Target: AB hydrolase-1 domain-containing protein from Mesangiospermae.
Target sequence: MVKRKDLATAMNARIVGSGKETIVLAHGFGGDQSVWDKVLPDLAACHRVLLFDWCFSGAVKDPTLYDPVRYSSYDAFVEDLISILDEMKLTSTVFVGHSMSGMIGCIASVRRPDLFGRLVLVGPSPR
Starting binder: SLSRFLKLIAETGGADEIAVVPVEDVEAYMERLAPYFERILDRAYDDDDDDAEDFTDEELYELEQYYRNLKDELKRVRRERRRDDDQ
Structures and outcomes alike are computed: each outcome rests on interface scores from predicted structures, not on a binding measurement.

## Candidate 1

The parent is the starting design. The edits are V21→A, Y29→Q, Y36→K and L70→K. In the binder's first strand, V21 pairs backbone to backbone with the target's L119. On helix 2, Y29 lies against L121 and Y36 hydrogen-bonds to the backbone of R127. On helix 3, L70 rests on M103.

This candidate underperforms the parent in silico by a large margin, so the parent stays. The model gives no dependable pose, hence no new contacts to read. A likely factor is polarity: Q29 and K70 replace side chains that face nonpolar target residues.

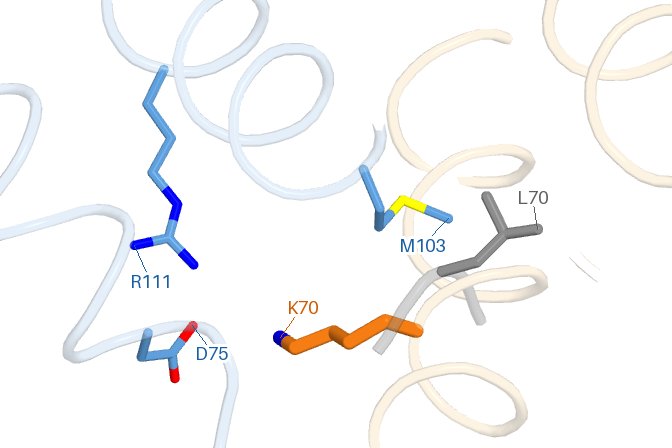
L70→K near the target's D75, M103 and R111, with the old side chain gray, the new one orange and target residues blue. Here and below, any dashes link polar atoms that lie close in one sampled model; only those that persist from model to model count as bonds in the text.

## Candidate 2

The edits are E17→W, V23→W, V26→F and E73→W. E17, in a loop, bonds through its backbone to the target's G123. V23 nestles among P113, F116 and G117 and also pairs with G117 through its backbone. V26 sits on C106, while E73 on helix 3 forms a salt bridge with R111 and rests on I107.

In silico, it falls far short of the parent, which is kept. Again no pose can be trusted. Four bulky aromatics may simply be too large for these places, and W73 also gives up a charge that suits R111; the set cannot separate these effects.

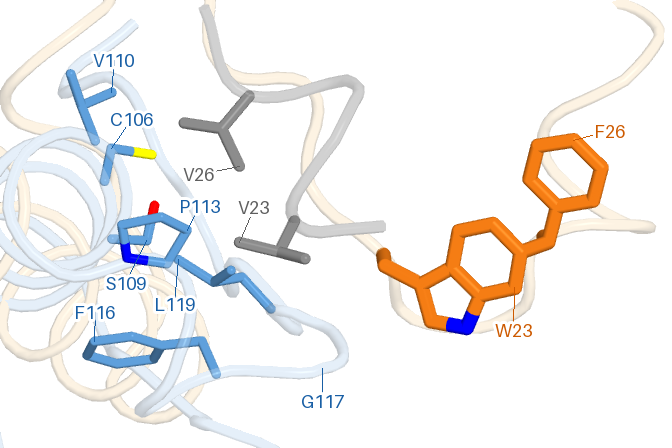
V23→W and V26→F, laid onto the earlier design's pose, near the target's C106, V110, P113 and F116.

## Candidate 3

Two edits this time: V26→A and E73→R. In the parent, V26 covers the target's C106, and E73 holds its salt bridge with R111.

The pair underperforms in silico, again by a wide gap, and neither edit is carried forward. With no reliable pose, the contacts cannot explain why. Charge offers a plausible reason, since R73 would set positive against the target's positive R111, but the smaller A26 may contribute too.

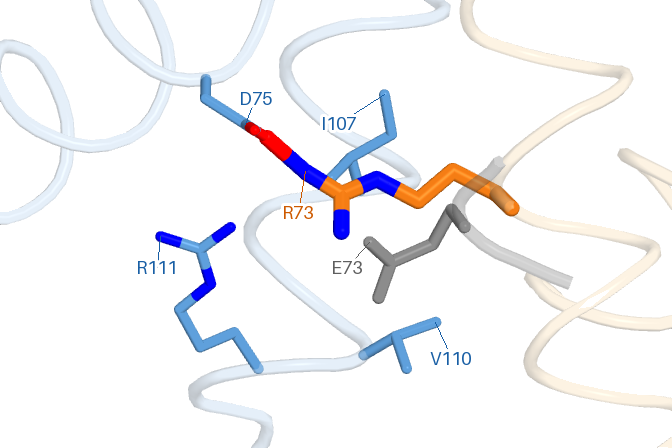
E73→R near the target's D75, I107, V110 and R111.

## Candidate 4

The edits are L2→I, S3→E, G13→M and I18→V. On helix 1, L2 only grazes the target's R118, and S3 and G13 have no steady contact. I18, in the first strand, rests on V122.

This candidate outperforms the parent in silico. I2 now lies on the target's V94 and V120, E3 forms a salt bridge with R118, and M13 reaches V35, W36, H98 and V122. V18 touches its surroundings only lightly. The likely gain is a matched charge at R118 plus more nonpolar cover, though the four edits are not separated. All four carry forward in the new parent.

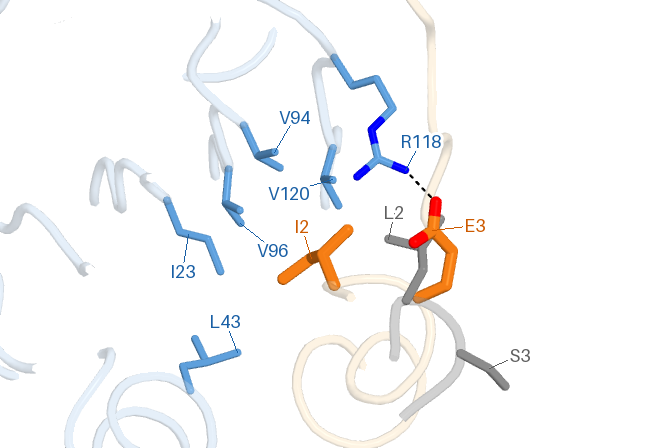
L2→I and S3→E near the target's I23, V94, R118 and V120.

## Candidate 5

The edits are E17→L and F37→Y. E17 bonds to the target's G123 through its backbone, and F37, on helix 2, rests on S125.

The result matches the parent in silico, and the parent stays. L17 keeps the backbone bond, and Y37 still covers S125. That fits the edits: one contact does not depend on the side chain, and the other keeps an aromatic ring.

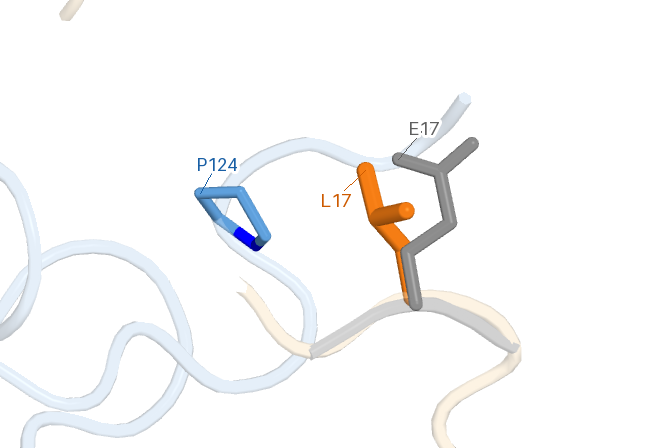
E17→L near the target's P124.

## Candidate 6

The edits are V18→L, V20→Y, V26→F and R76→Q. V18 and V20, both in the first strand, brush the target around V120. V26 sits on C106. R76, on helix 3, lies along R111 despite their like charges.

In silico, the candidate underperforms badly, and the parent remains. No pose is dependable. Larger side chains along the strand and at position 26 may crowd the interface, but nothing here shows which edit matters most.

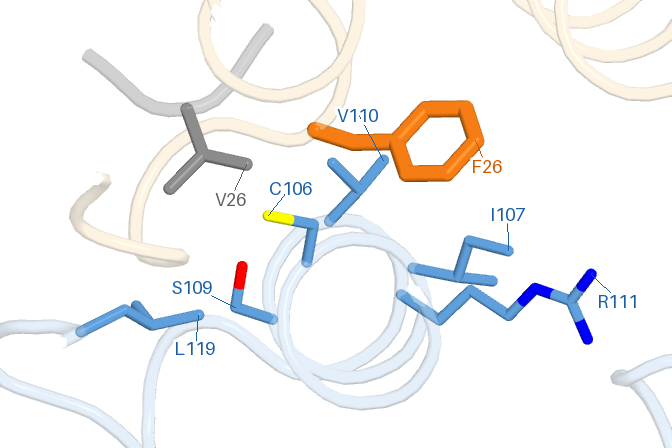
V26→F, laid onto the earlier design's pose, near the target's C106, S109, V110 and L119.

## Candidate 7

The edits are I2→V, E3→I, L8→M and A15→F. I2 covers the target's V94 and V120, E3 pairs with R118, L8 rests on V39 and D42, and A15, in the loop after helix 1, meets V122.

It underperforms the parent in silico, which therefore stays. V2 shifts to I23 and H47, I3 lies on R118 without a salt bridge, and M8 loses steady contact. F15 reaches H98 and V122, just where M13 lets go of them. Losing the opposite charge at R118 is one likely cost among several changes.

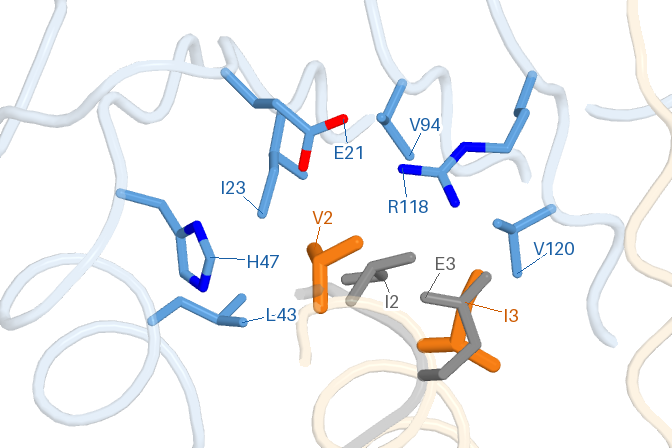
I2→V and E3→I near the target's I23, H47, V94 and R118.

## Candidate 8

The edits are S1→W and L8→F. S1, at the binder's start, barely meets the target's E21 and H47; L8 lies on V39 and D42.

The candidate does far worse than the parent in silico, and neither edit is kept. W1 does find I23, L43 and H47, and F8 covers K38 and V39. Yet I2 loses V94 and V120, and T12 loses V39. The added bulk probably displaces neighbors that already fit.

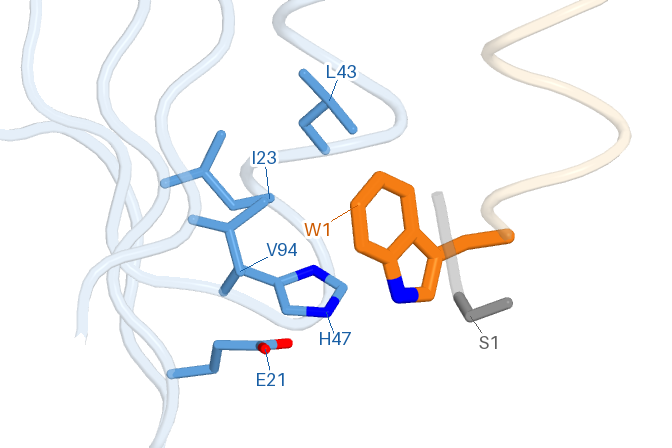
S1→W, with the old binder laid onto the new pose, near the target's I23, L43, H47 and V94.

## Candidate 9

The edits are F5→L and E62→A. F5, on helix 1, rests on the target's D42, L43 and H47. E62, on helix 3, grazes F29 and Y74.

This one underperforms in silico, leaving the parent in place. L5 retains D42 and L43 but not H47, while A62 has only a light touch on P126. Nearby, I2 leaves V94 and V120, and E3 loses its salt bridge with R118. The smaller L5 probably fills the site less well than an aromatic ring.

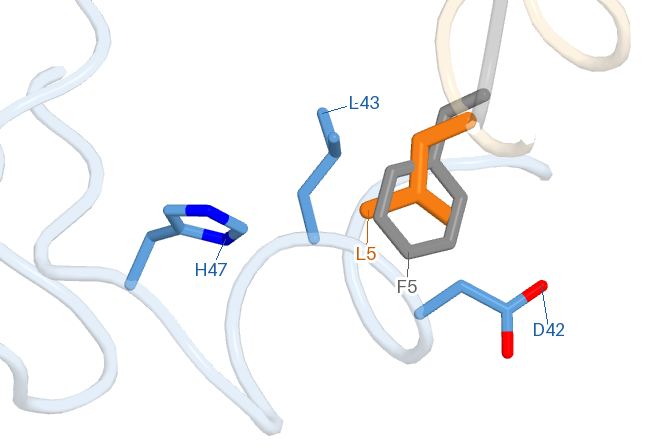
F5→L near the target's D42, L43 and H47.

## Candidate 10

The edits are V18→Y, L33→F, F37→Y and E62→I. V18 lightly meets the target's V120 to V122, L33 on helix 2 brushes M103, F37 covers S125, and E62 grazes F29 and Y74.

In silico, it lands far below the parent, and nothing carries forward. Y18 rests on V122 and Y37 on P126, but F33 and I62 find no steady partner. Y66 also loses its hydrogen bond to the backbone of P124. F37→Y does no harm in candidate 5, so the added bulk at 18 or 33 is a likelier cause.

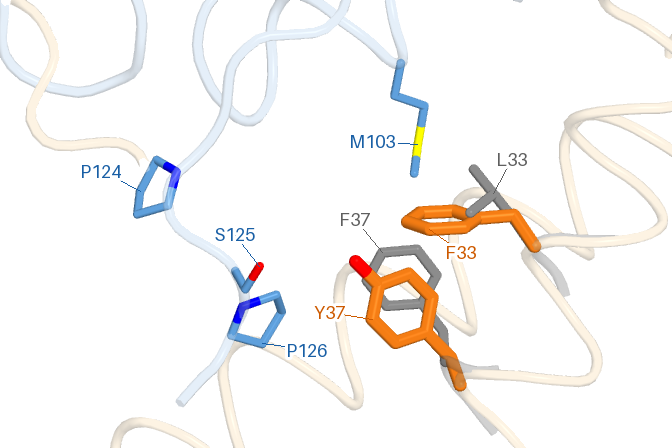
F37→Y and L33→F near the target's M103, P124, S125 and P126.

## Candidate 11

The edits are E27→V and Y36→R, both on helix 2. E27 lightly touches the target's V110. Y36 no longer has a steady contact in this parent.

The candidate outperforms the parent in silico, and both edits carry forward. V27 still only grazes V110, and R36 comes lightly near S125 and R127. Elsewhere, E17 and F37 now rest on P124, and M30 on M103. A nonpolar V27 probably suits V110 better than a charge does; the contacts give no clear reason for R36 to help.

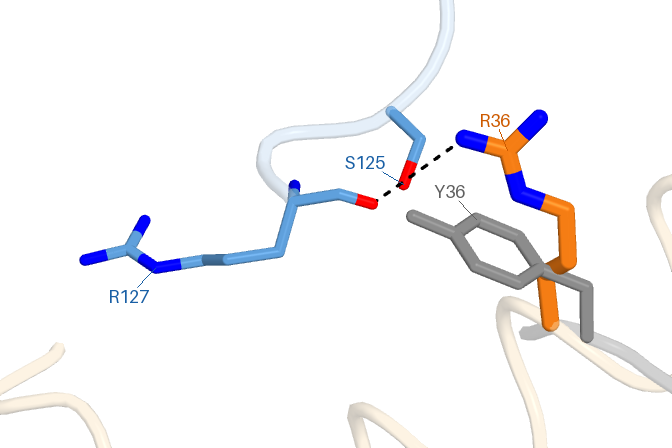
Y36→R near the target's S125 and R127.

## Candidate 12

The edits are P22→L, V26→F, R36→E and F37→L. P22, at the strand's end, grazes the target's G117 and R118. V26 covers C106, R36 lightly meets S125 and R127, and F37 spans P124, S125 and P126.

It underperforms the parent by a large margin in silico, and the parent stays. L22 rests on R118, but F26 has only light contacts, and E36 and L37 have none that hold. Loss of the aromatic cover at 37 is a probable contributor, not an isolated cause.

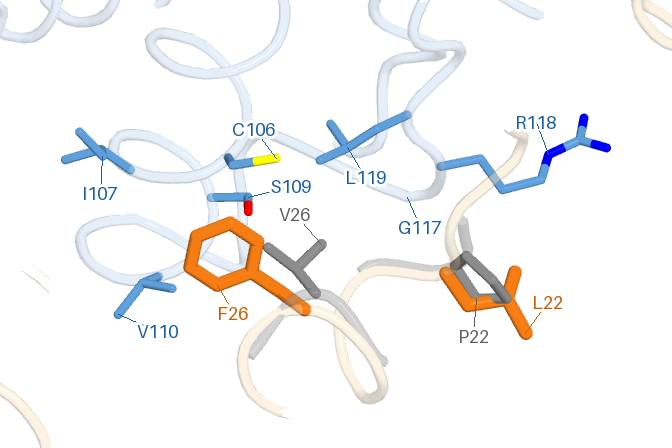
V26→F and P22→L near the target's C106, V110, G117 and R118.

## Candidate 13

The edits are A52→R and Y66→D. A52 sits in a loop away from the target. Y66, on helix 3, covers the target's M100 and M103 and hydrogen-bonds to the backbone of P124.

In silico, the candidate is level with the parent, which is retained. R52 stays free of the target. D66 gives up the old contacts but hydrogen-bonds to Y74, and Q65 now rests on Y74 as well. These polar and neighboring contacts may make up for the lost ring.

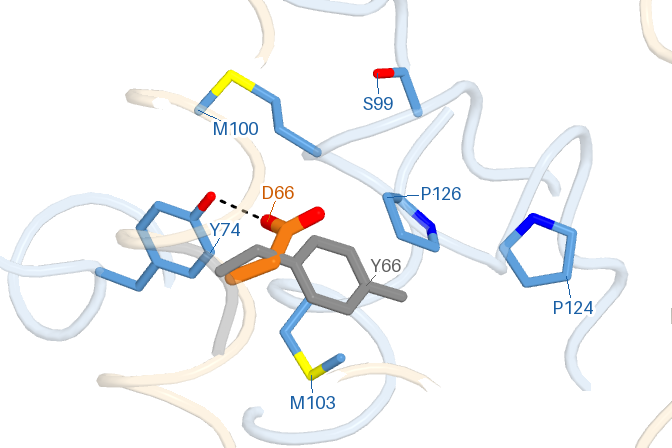
Y66→D near the target's Y74, M100, M103 and P124.

## Candidate 14

The edits are R43→K on helix 2 and D57→P on helix 3. Neither original residue has a steady contact with the target.

Performance in silico is about equal to the parent's, so the parent stays. K43 and P57 remain without target contacts, which probably explains the small effect.

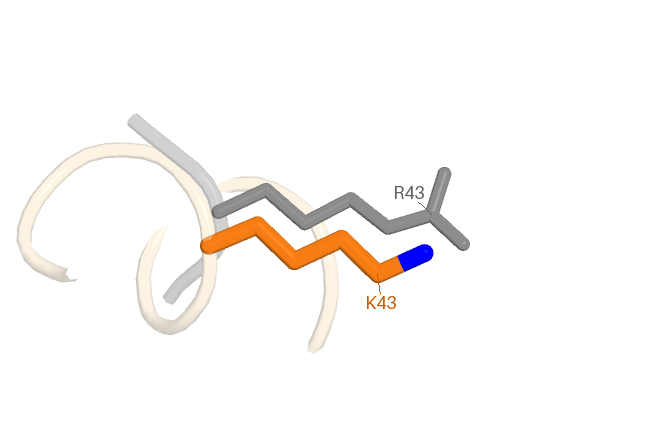
R43→K, with no target residue close enough to be drawn.

## Candidate 15

The edits are D51→E and D54→R, in the loop between helices 2 and 3. In this parent, neither residue holds a steady target contact; D54's salt bridge with R127 belongs to the starting design only.

The candidate and its parent are on a par in silico, and the edits are not adopted. E51 and R54 also lack steady contacts. Even the reversed charge at 54 seems to matter little when nothing engages it.

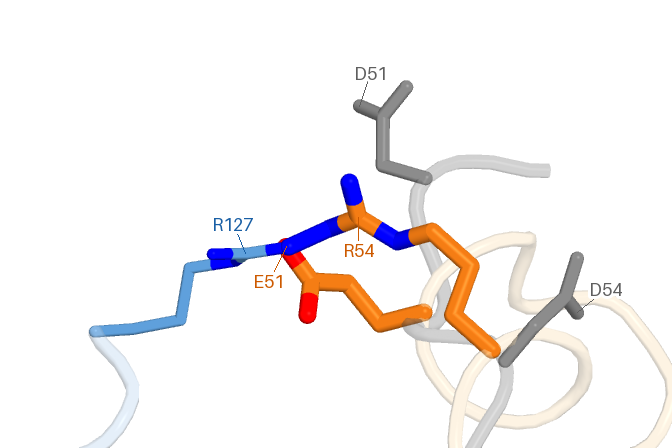
D54→R and D51→E near the target's R127.

## Candidate 16

The edits are P22→E and Y66→G. P22 grazes the target's G117 and R118, while Y66 covers M100 and M103 and bonds to the backbone of P124.

This candidate roughly equals the parent in silico; the parent stays. E22 lies on R118, and G66 barely meets Y74. L33 picks up M103, while M30 loses it. E22's charge, opposite to that of R118, may offset part of what the missing ring gives up.

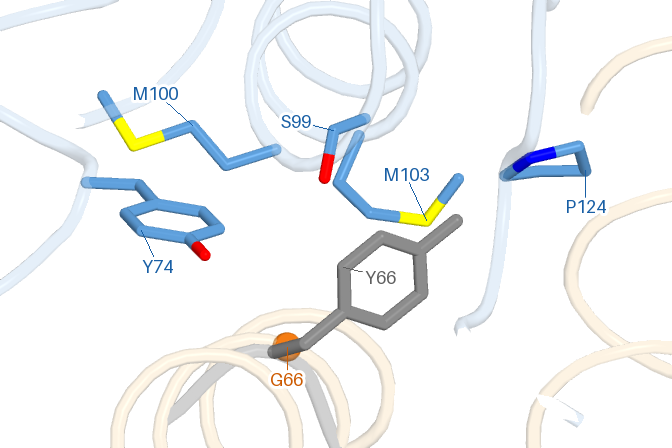
Y66→G near the target's Y74, M100, M103 and P124.

## Candidate 17

The edits are E3→Y, L6→V, E17→I and Y66→W. E3 pairs with the target's R118, L6 grazes V120, and E17 bonds through its backbone to G123 and rests on P124. Y66 covers M100 and M103 and bonds to the backbone of P124.

It underperforms in silico, and the parent is unchanged. Y3 only brushes R118, while V6 and I17 crowd onto V120 and I2 leaves it. D16 takes over the backbone bond to G123. W66 keeps M103 and bonds to the backbone of S99. The lost charge pairing at R118 is a likely cost, as in candidate 7.

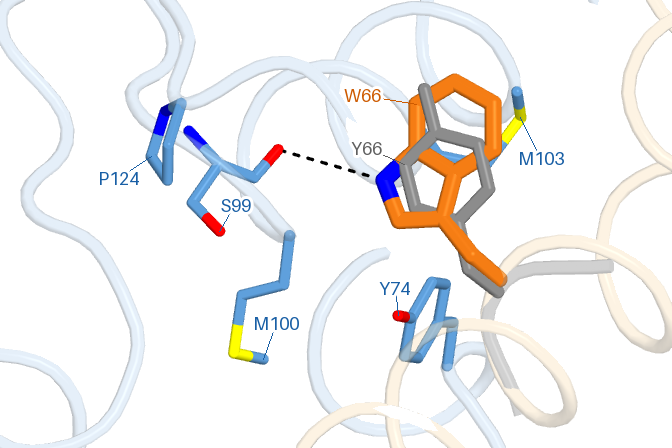
Y66→W near the target's S99, M100, M103 and P124.

## Candidate 18

The edits are A19→P and F37→Y. A19, in the first strand, pairs backbone to backbone with the target's L121. F37 spans P124, S125 and P126.

There is no clear difference from the parent in silico, so the parent stays. P19 keeps the backbone bond and rests on L121. Y37 covers S125 and hydrogen-bonds to the backbone of P124. The retained ring and backbone pairing probably account for the steady result.

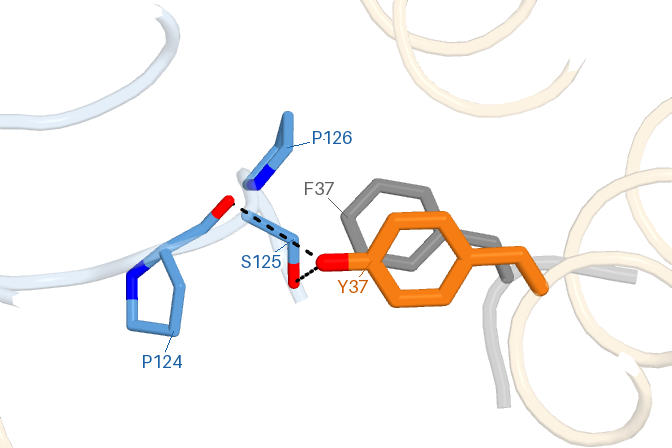
F37→Y near the target's P124, S125 and P126.

## Candidate 19

The edits are F37→E, Y66→R, N69→V and L70→Q. F37 spans P124 to P126 on the target, and Y66 covers M100 and M103. N69 hydrogen-bonds to the backbone of Y74, and L70 rests on M103.

In silico, the candidate underperforms by a wide margin. E37 loses steady contact, and V69 rests on Y74 and I107 without the hydrogen bond. R66 still bonds to the backbone of P124, and Q70 stays on M103. A charge in place of the ring at 37 is a likely problem, though four edits changed together.

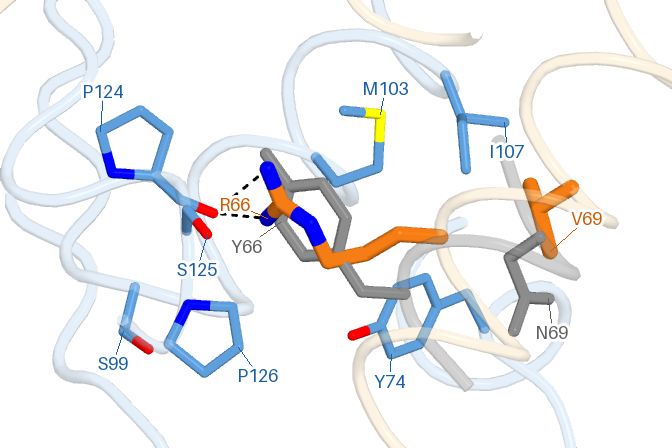
Y66→R and N69→V near the target's Y74, M103, I107 and P124.

## The final design

The overall best is the parent set by candidate 11. It carries L2→I, S3→E, G13→M, I18→V, E27→V and Y36→R, and it outperforms the starting design in silico.

Final binder: SIERFLKLIAETMGADEVAVVPVEDVVAYMERLAPRFERILDRAYDDDDDDAEDFTDEELYELEQYYRNLKDELKRVRRERRRDDDQ

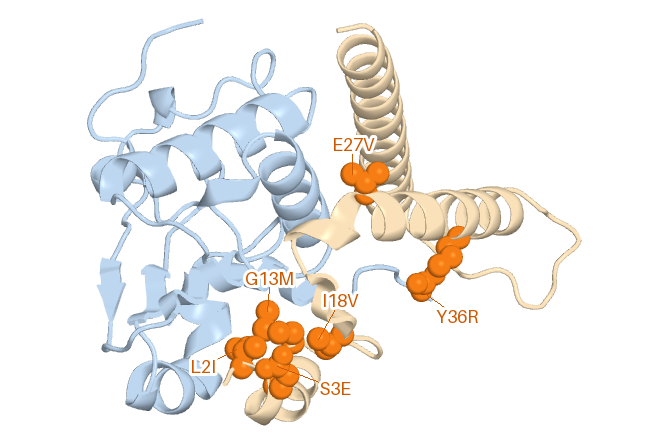
The whole final complex, with the target pale blue, the binder pale orange and the side chains that differ from the start shown as orange spheres.

## What this target wants

The predictions favor a helix 1 with a nonpolar face and one well-placed negative charge. I2, F5, L8, I9 and M13 cover the target's nonpolar surface around V39, V94, V120 and V122, while E3 answers R118. Both candidates that remove E3's charge underperform, always alongside other edits. Position 5 appears to favor an aromatic ring, and added bulk at 1 or 8 looks risky.

In the first strand, backbone pairing with L119, L121 and G123 matters more than some of the side chains: L17 and P19 are tolerated in their pairs. Large residues at 18 appear only in candidates that do far worse.

On helix 2, the predictions favor a compact nonpolar V26 against C106; every set with A or F there falls far behind, though never as a single edit. Position 37 wants an aromatic ring near P124 to P126. Y is accepted in two pairs, whereas L and E appear only in large failures.

On helix 3, E73 suits R111, and L70 suits M103. Replacing either coincides with a large drop, but always with other edits. Position 66 is more forgiving, since D and G each match the parent in a pair. Sites without target contact, such as 43, 52 and 57, offer little to gain.